# Reading an Antibody Interface on a Variovorax Lipoprotein

The target is a putative periplasmic or secreted lipoprotein from unclassified Variovorax, and the sequence shown may be one domain of it. The binder is an antibody Fv, a heavy-chain and a light-chain variable domain. Every structure and every binding outcome below comes from a structure prediction model, not from a laboratory measurement.

Target sequence: MNPDIQLRHDVFAQLNWDPAVNACDVDVRVTNGVVTLVGRVADEAQRAAAERAARRTEGLTTLLNGLTVRPAAVIAR

Starting binder, heavy chain then light chain: VH: QVQLQESGPGLVKPSETLSLTCAVSGYSVSDILLIGWIRQPPGKGLEWIGSILFNGYTSYNPSLKSRVTISVDTSKNQFSLKLSSVTAADTAVYYCAGLTDDDVSLFNWGQGTLVTVSS VL: QSVLTQPPSVSAAPGQKVTISCSGSSSIIGDYPVSWYQQLPGTAPKRLIYDNNKRPSGIPDRFSGSKSGTSATLGITGLQTGDEADYYCGTFLDSASWVFGGGTKLEIK

Residues are numbered sequentially along each chain, not by an antibody scheme.

## The site on the target

The site combines a charged helix with a mostly uncharged surface. The helix supplies target R47, E51 and R55. Strands supply R29, T31, V34, T36, V38, L63, L64 and N65, and loops add N32, L60, T61, T62, G66, L67 and T68. In the starting model, the heavy chain covers V34, T36 and L64 and reaches R47 through Y57. Light-chain D94 forms a salt bridge with R47 but sits near the like-charged E51, while light-chain S95 hydrogen-bonds around E51, R55, L63 and N65.

## CDR-H1 at V34 and L64

The first mutant carries heavy-chain L33→V. In the parent, L33 lies against target V34 and L64. The replacement likely disfavors complex formation, by the model's estimate, so the parent stays. The model cannot place V33 reliably. Valine is smaller than leucine, and may fill the space beside these two nonpolar residues less well.

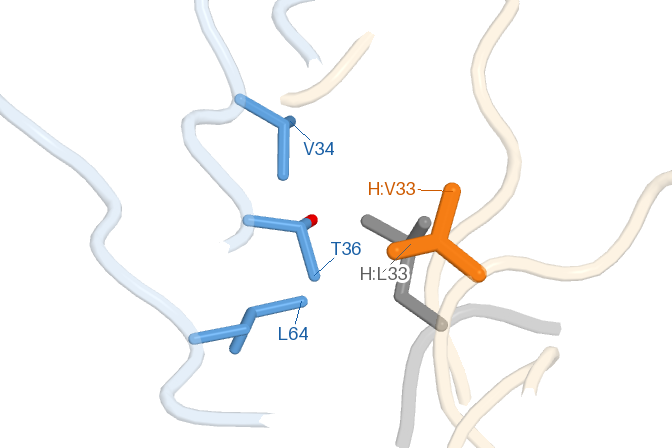
Heavy-chain L33→V near target V34, T36 and L64; the old side chain is gray, the new one orange and the target's residues blue. Dashes in these pictures mark polar contacts in a single prediction; the description keeps to bonds found in a majority of the models.

## CDR-L1 and CDR-H3 at the edges

The next mutant carries light-chain I29→L, at a position with no steady target contact. Modeling suggests that, upon this replacement, the binder retains its affinity for the target, and the parent is kept. L29 makes no steady contact either. Swapping one nonpolar side chain for another of equal size, away from the target, plausibly changes little.

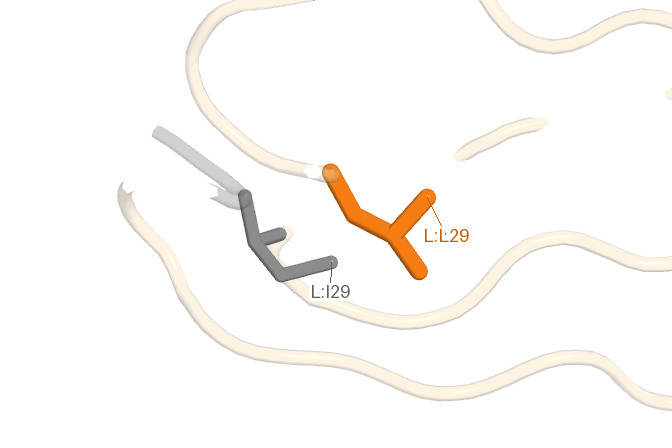
Light-chain I29→L, with no target residue close enough to be drawn.

In heavy-chain V104→L, the parent's valine rests against target V34. Per the model, binding moves neither up nor down relative to the parent, which remains in place. L104 keeps the V34 contact, and light-chain P33 now meets target T61. Either nonpolar side chain appears to suit V34.

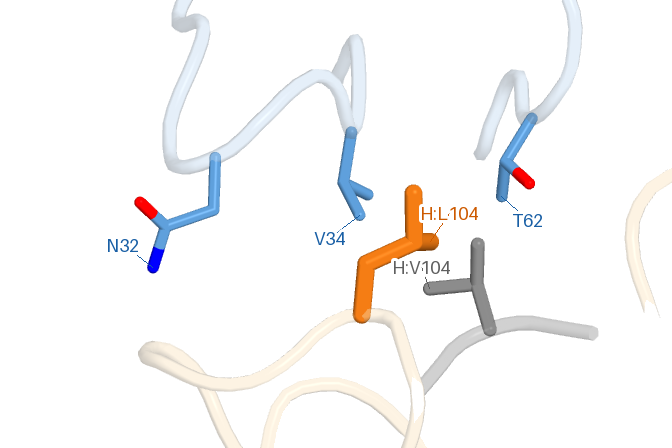
Heavy-chain V104→L near target N32, V34 and T62.

## CDR-H2 across the strands and helix

A quadruple mutant combines heavy-chain L53→W/F54→I/Y57→W with light-chain S95→D. In the parent, L53 touches L64, F54 touches T36, and Y57 hydrogen-bonds to R47 while lying against R47, L67 and T68. S95 holds the hydrogen bonds described above and also touches L64 and N65. In silico, the mutant's affinity declines relative to the parent, which is retained. None of the four new residues is placed with confidence. D95 could bring an unfavorable negative charge toward E51, but the combination cannot show which replacement matters.

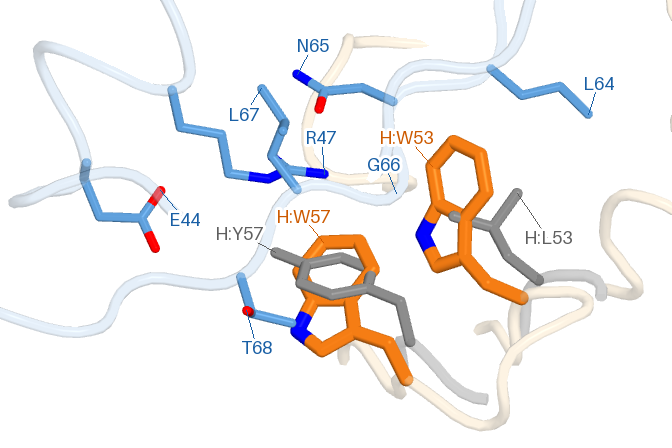
Heavy-chain Y57→W and L53→W, laid onto the earlier design's pose, near target E44, R47, L64, N65, G66, L67 and T68.

Another quadruple mutant joins heavy-chain F54→E/Y57→Q/V104→A with light-chain D51→N. The parent's F54, Y57 and V104 have the contacts already given, and D51 only grazes T61. Against the target, the mutant is predicted to perform worse than the parent, so none of its changes is carried forward. The model gives no dependable position for the new residues. Together they exchange large nonpolar or aromatic surface for polar or smaller groups, a plausible cost that cannot be assigned to one position.

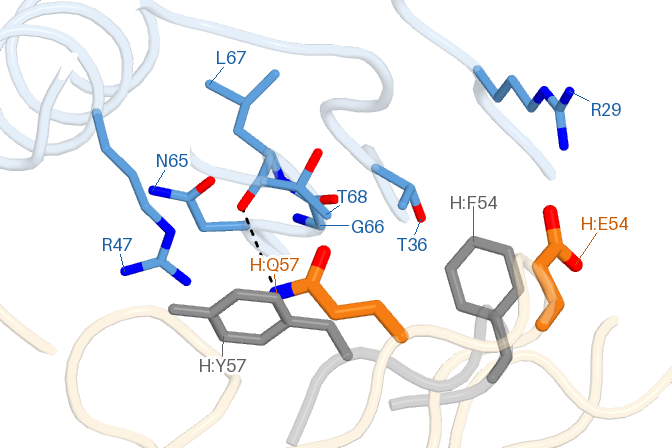
Heavy-chain Y57→Q and F54→E near target R29, T36, R47, N65, G66, L67 and T68.

Heavy-chain N55→I is tested alone. The parent's N55 side chain hydrogen-bonds to the backbone of target G66. With the replacement applied, binding to the target is presumably reduced, and the parent stays. I55 has no reliable placement. Isoleucine's side chain cannot form hydrogen bonds, which may explain the loss.

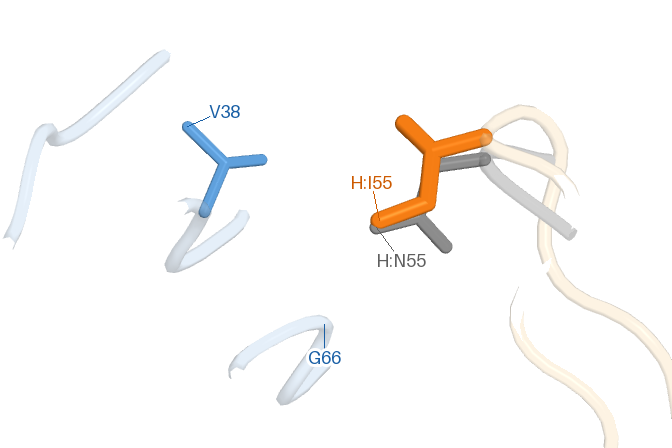
Heavy-chain N55→I near target V38 and G66.

## CDR-H3 beside V34

Heavy-chain V104→P returns to the position where valine rests against target V34. This replacement likely favors complex formation, according to the model, and the mutant becomes the new parent. P104 touches V34 just as valine did, so the listed contacts do not explain the gain.

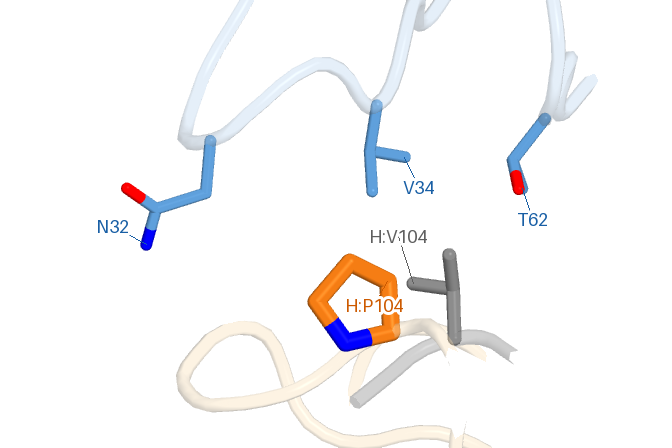
Heavy-chain V104→P near target N32, V34 and T62.

## CDR-H2 at T36 and V38

With P104 in place, heavy-chain F54 touches target T36 and V38. The next mutant carries F54→V. Modeling suggests that the binder retains its affinity for the target, and the parent is unchanged. V54 has no steady contact, but neighboring N55 now meets V38, while L33 loses its contact with L64. The aromatic ring may be dispensable here as long as the side chain remains nonpolar.

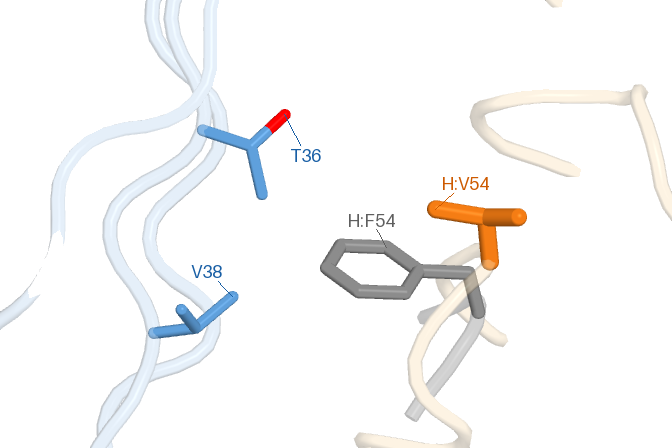
Heavy-chain F54→V near target T36 and V38.

Heavy-chain F54→I tests a larger aliphatic side chain against the same T36 and V38 surface. Per the model, binding again moves neither up nor down relative to the parent, which stays. I54 also lacks a steady contact. This agrees with the valine result, and makes F54→I a less likely culprit in the earlier quadruple mutant, although the background has since changed.

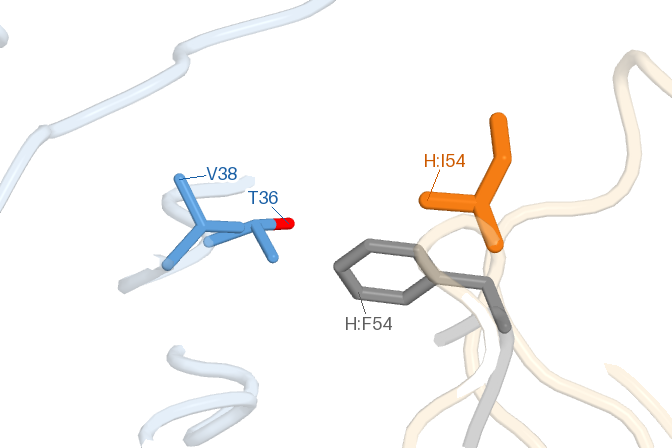
Heavy-chain F54→I near target T36 and V38.

## Both chains around L64

The following mutant combines heavy-chain L53→F/L99→V with light-chain D94→G/S95→F. In the parent, L53 lies at the margin of N65 and G66, and L99 at the margin of T62 and L64. D94 sits near the like-charged E51, and S95 rests against L64. In silico, affinity falls far below the parent's, and the parent is kept. All four new residues lack a trustworthy placement. The added bulk of F53 and F95 may be hard to accommodate, but the effects cannot be separated.

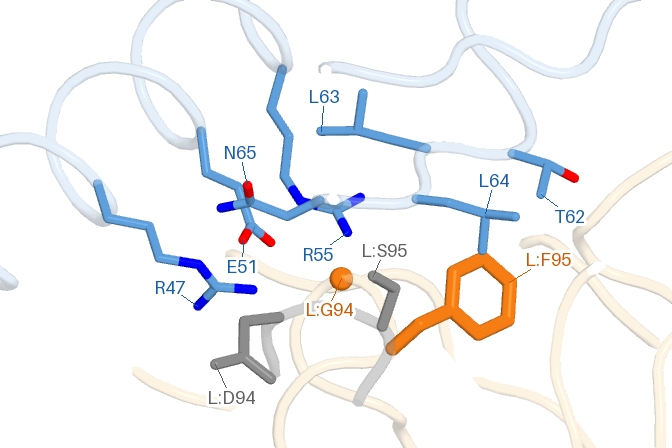
Light-chain S95→F and D94→G, laid onto the earlier design's pose, near target R47, E51, R55, T62, L63, L64 and N65.

The next mutant joins heavy-chain S105→N/F107→D with light-chain D31→G/F92→L. In the parent, S105 and F107 have no steady contact, while D31 and F92 each make only slight contact with R55. Against the target, the mutant is predicted to perform better than the parent, and all four replacements are carried forward. The N105 side chain hydrogen-bonds to the backbone of N32, the G31 backbone hydrogen-bonds to R55, and L92 rests against L64; D107 remains without steady contact. Elsewhere, P104 gains T31, and light-chain P33 and D94 gain T61 and E51. Heavy-chain L33 loses V34, and D101 loses its backbone hydrogen bond to N32. The new polar and nonpolar contacts plausibly help, but no single replacement can claim the gain.

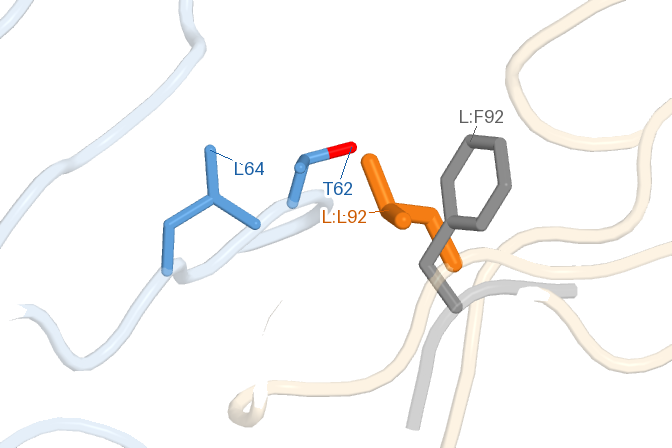
Light-chain F92→L, with the old binder laid onto the new pose, near target T62 and L64.

A further combination is heavy-chain L33→F/L53→F/D101→Q with light-chain L92→M. In the parent, L33 and L92 both lie against L64, L53 lightly meets L64, N65 and G66, and D101 just reaches T31. With these replacements applied, binding to the target is presumably reduced by a wide margin, so the parent stays. The model settles on no firm position for any of them. Two larger aromatic side chains may crowd the L64 area, though the combination leaves this untested.

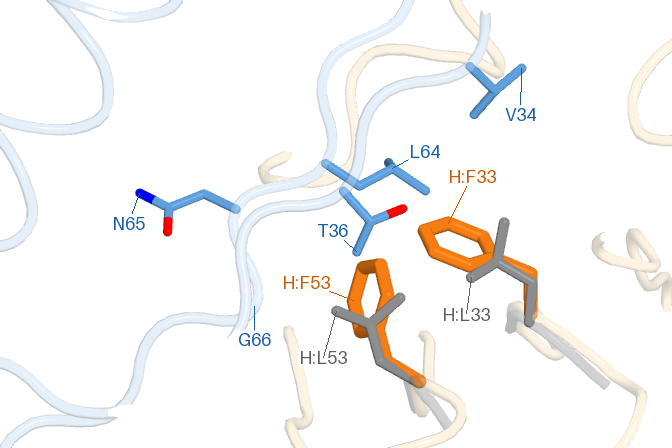
Heavy-chain L33→F and L53→F, laid onto the earlier design's pose, near target V34, T36, L64, N65 and G66.

## CDR-H2 from L64 to R47

Heavy-chain L53→S isolates one of those positions, where the parent's leucine has light contact with L64, N65 and G66. The replacement likely disfavors complex formation, with a large predicted loss, and the parent remains. S53 cannot be placed confidently. Serine is smaller and more polar, so it probably offers L64 a poorer partner than leucine does.

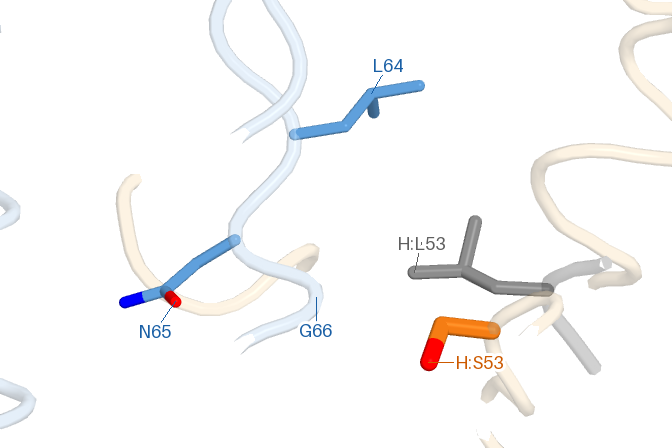
Heavy-chain L53→S near target L64, N65 and G66.

Heavy-chain Y57→F comes next. The parent's Y57 hydrogen-bonds to R47 and lies against R47 and G66. Modeling suggests that the binder retains its affinity for the target, and the parent is kept. F57 loses the hydrogen bond but preserves both other contacts, which suggests that the aromatic surface matters more here than the hydroxyl.

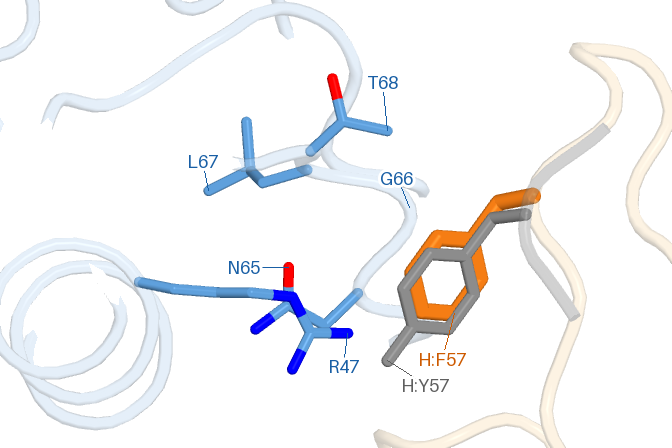
Heavy-chain Y57→F near target R47, N65, G66, L67 and T68.

## CDR-H3 and CDR-L3 at the strands

Heavy-chain P104→S replaces a proline that touches target T31 and V34. Per the model, binding moves downward relative to the parent, which stays. S104 only skims N32, N105 loses its hydrogen bond to the N32 backbone, and L33 shifts its contact from L64 to V34. Small, polar serine is probably a weaker match for V34 than a nonpolar side chain.

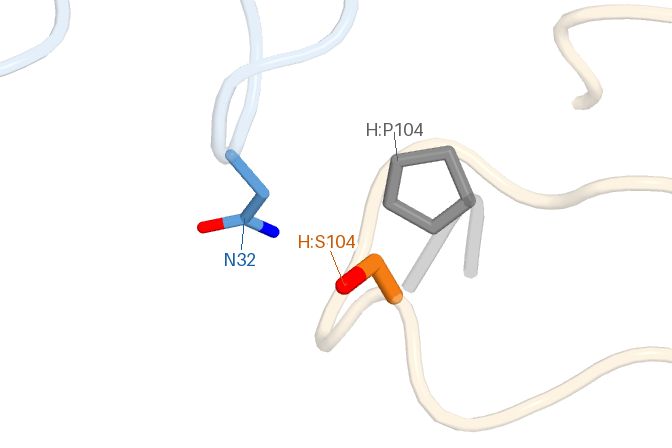
Heavy-chain P104→S, with the old binder laid onto the new pose, near target N32.

Light-chain A96→P changes a residue that makes slight contact with L64. In silico, the mutant's affinity improves greatly over the parent's, and the replacement is carried forward. P96 makes light contact with L64 and N65, heavy-chain L53 now rests firmly against L64, and the S95 backbone hydrogen-bonds to R47. Proline's larger nonpolar side chain may help, but these modest contact changes do not fully account for so large a gain.

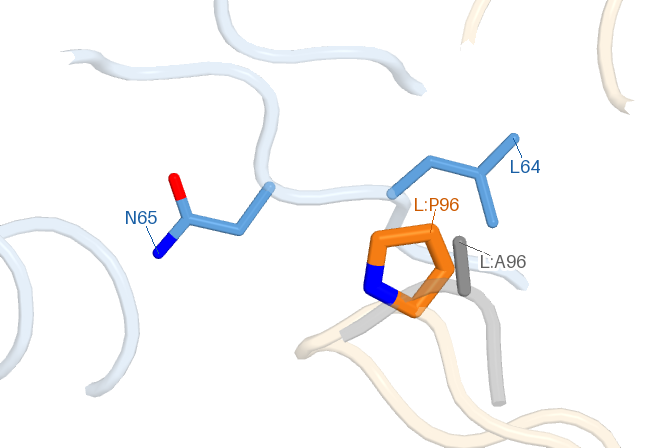
Light-chain A96→P near target L64 and N65.

## The whole complex

The A96→P mutant is the best design overall, with a large predicted improvement over the starting binder. It carries heavy-chain V104→P/S105→N/F107→D and light-chain D31→G/F92→L/A96→P.

Best design, heavy chain then light chain: VH: QVQLQESGPGLVKPSETLSLTCAVSGYSVSDILLIGWIRQPPGKGLEWIGSILFNGYTSYNPSLKSRVTISVDTSKNQFSLKLSSVTAADTAVYYCAGLTDDDPNLDNWGQGTLVTVSS VL: QSVLTQPPSVSAAPGQKVTISCSGSSSIIGGYPVSWYQQLPGTAPKRLIYDNNKRPSGIPDRFSGSKSGTSATLGITGLQTGDEADYYCGTLLDSPSWVFGGGTKLEIK

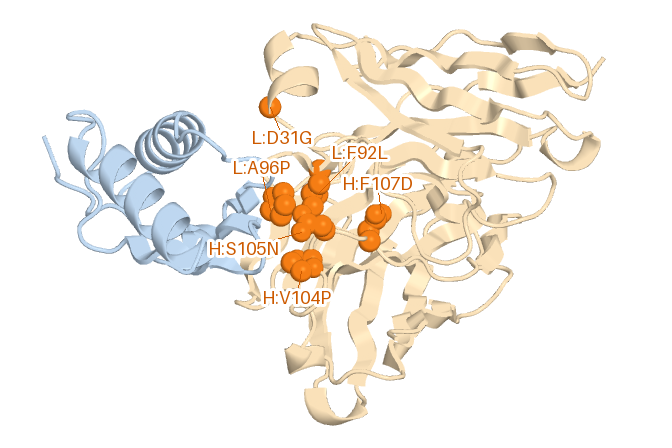
The whole complex, with the target pale blue, the binder pale orange and the side chains that differ from the start shown as orange spheres.

## What this target wants from a binder

The predictions favor leucine at heavy-chain positions 33 and 53, where both side chains meet target L64. Valine at 33 and serine at 53 each lose ground alone; larger aromatics at these positions appear only in losing combinations, so they are doubtful rather than excluded.

Heavy-chain N55 should keep a side chain able to hydrogen-bond to the G66 backbone. Position 57 favors an aromatic: tyrosine and phenylalanine are predicted to do equally well against R47, while tryptophan and glutamine were tried only within losing combinations. Position 54 tolerates phenylalanine, valine or isoleucine.

At heavy-chain position 104, a nonpolar residue suits V34. Proline is favored, leucine matches valine, and serine is worse. Beside it, N105 offers a hydrogen bond to the N32 backbone, though its benefit was seen only alongside other changes.

On the light chain, proline at 96 is strongly favored. G31 and L92 belong to a winning combination, so their separate value is unknown. D94 forms a salt bridge with R55 in the best model despite its closeness to E51, and the S95 backbone reaches R47. Replacements at 94 and 95 appear only in losing combinations, which makes caution sensible there. Overall, the predictions favor fitted nonpolar contacts around L64 and V34, an aromatic over R47, and well-placed hydrogen bonds at N32 and G66. They advise against trading those nonpolar contacts for small polar groups.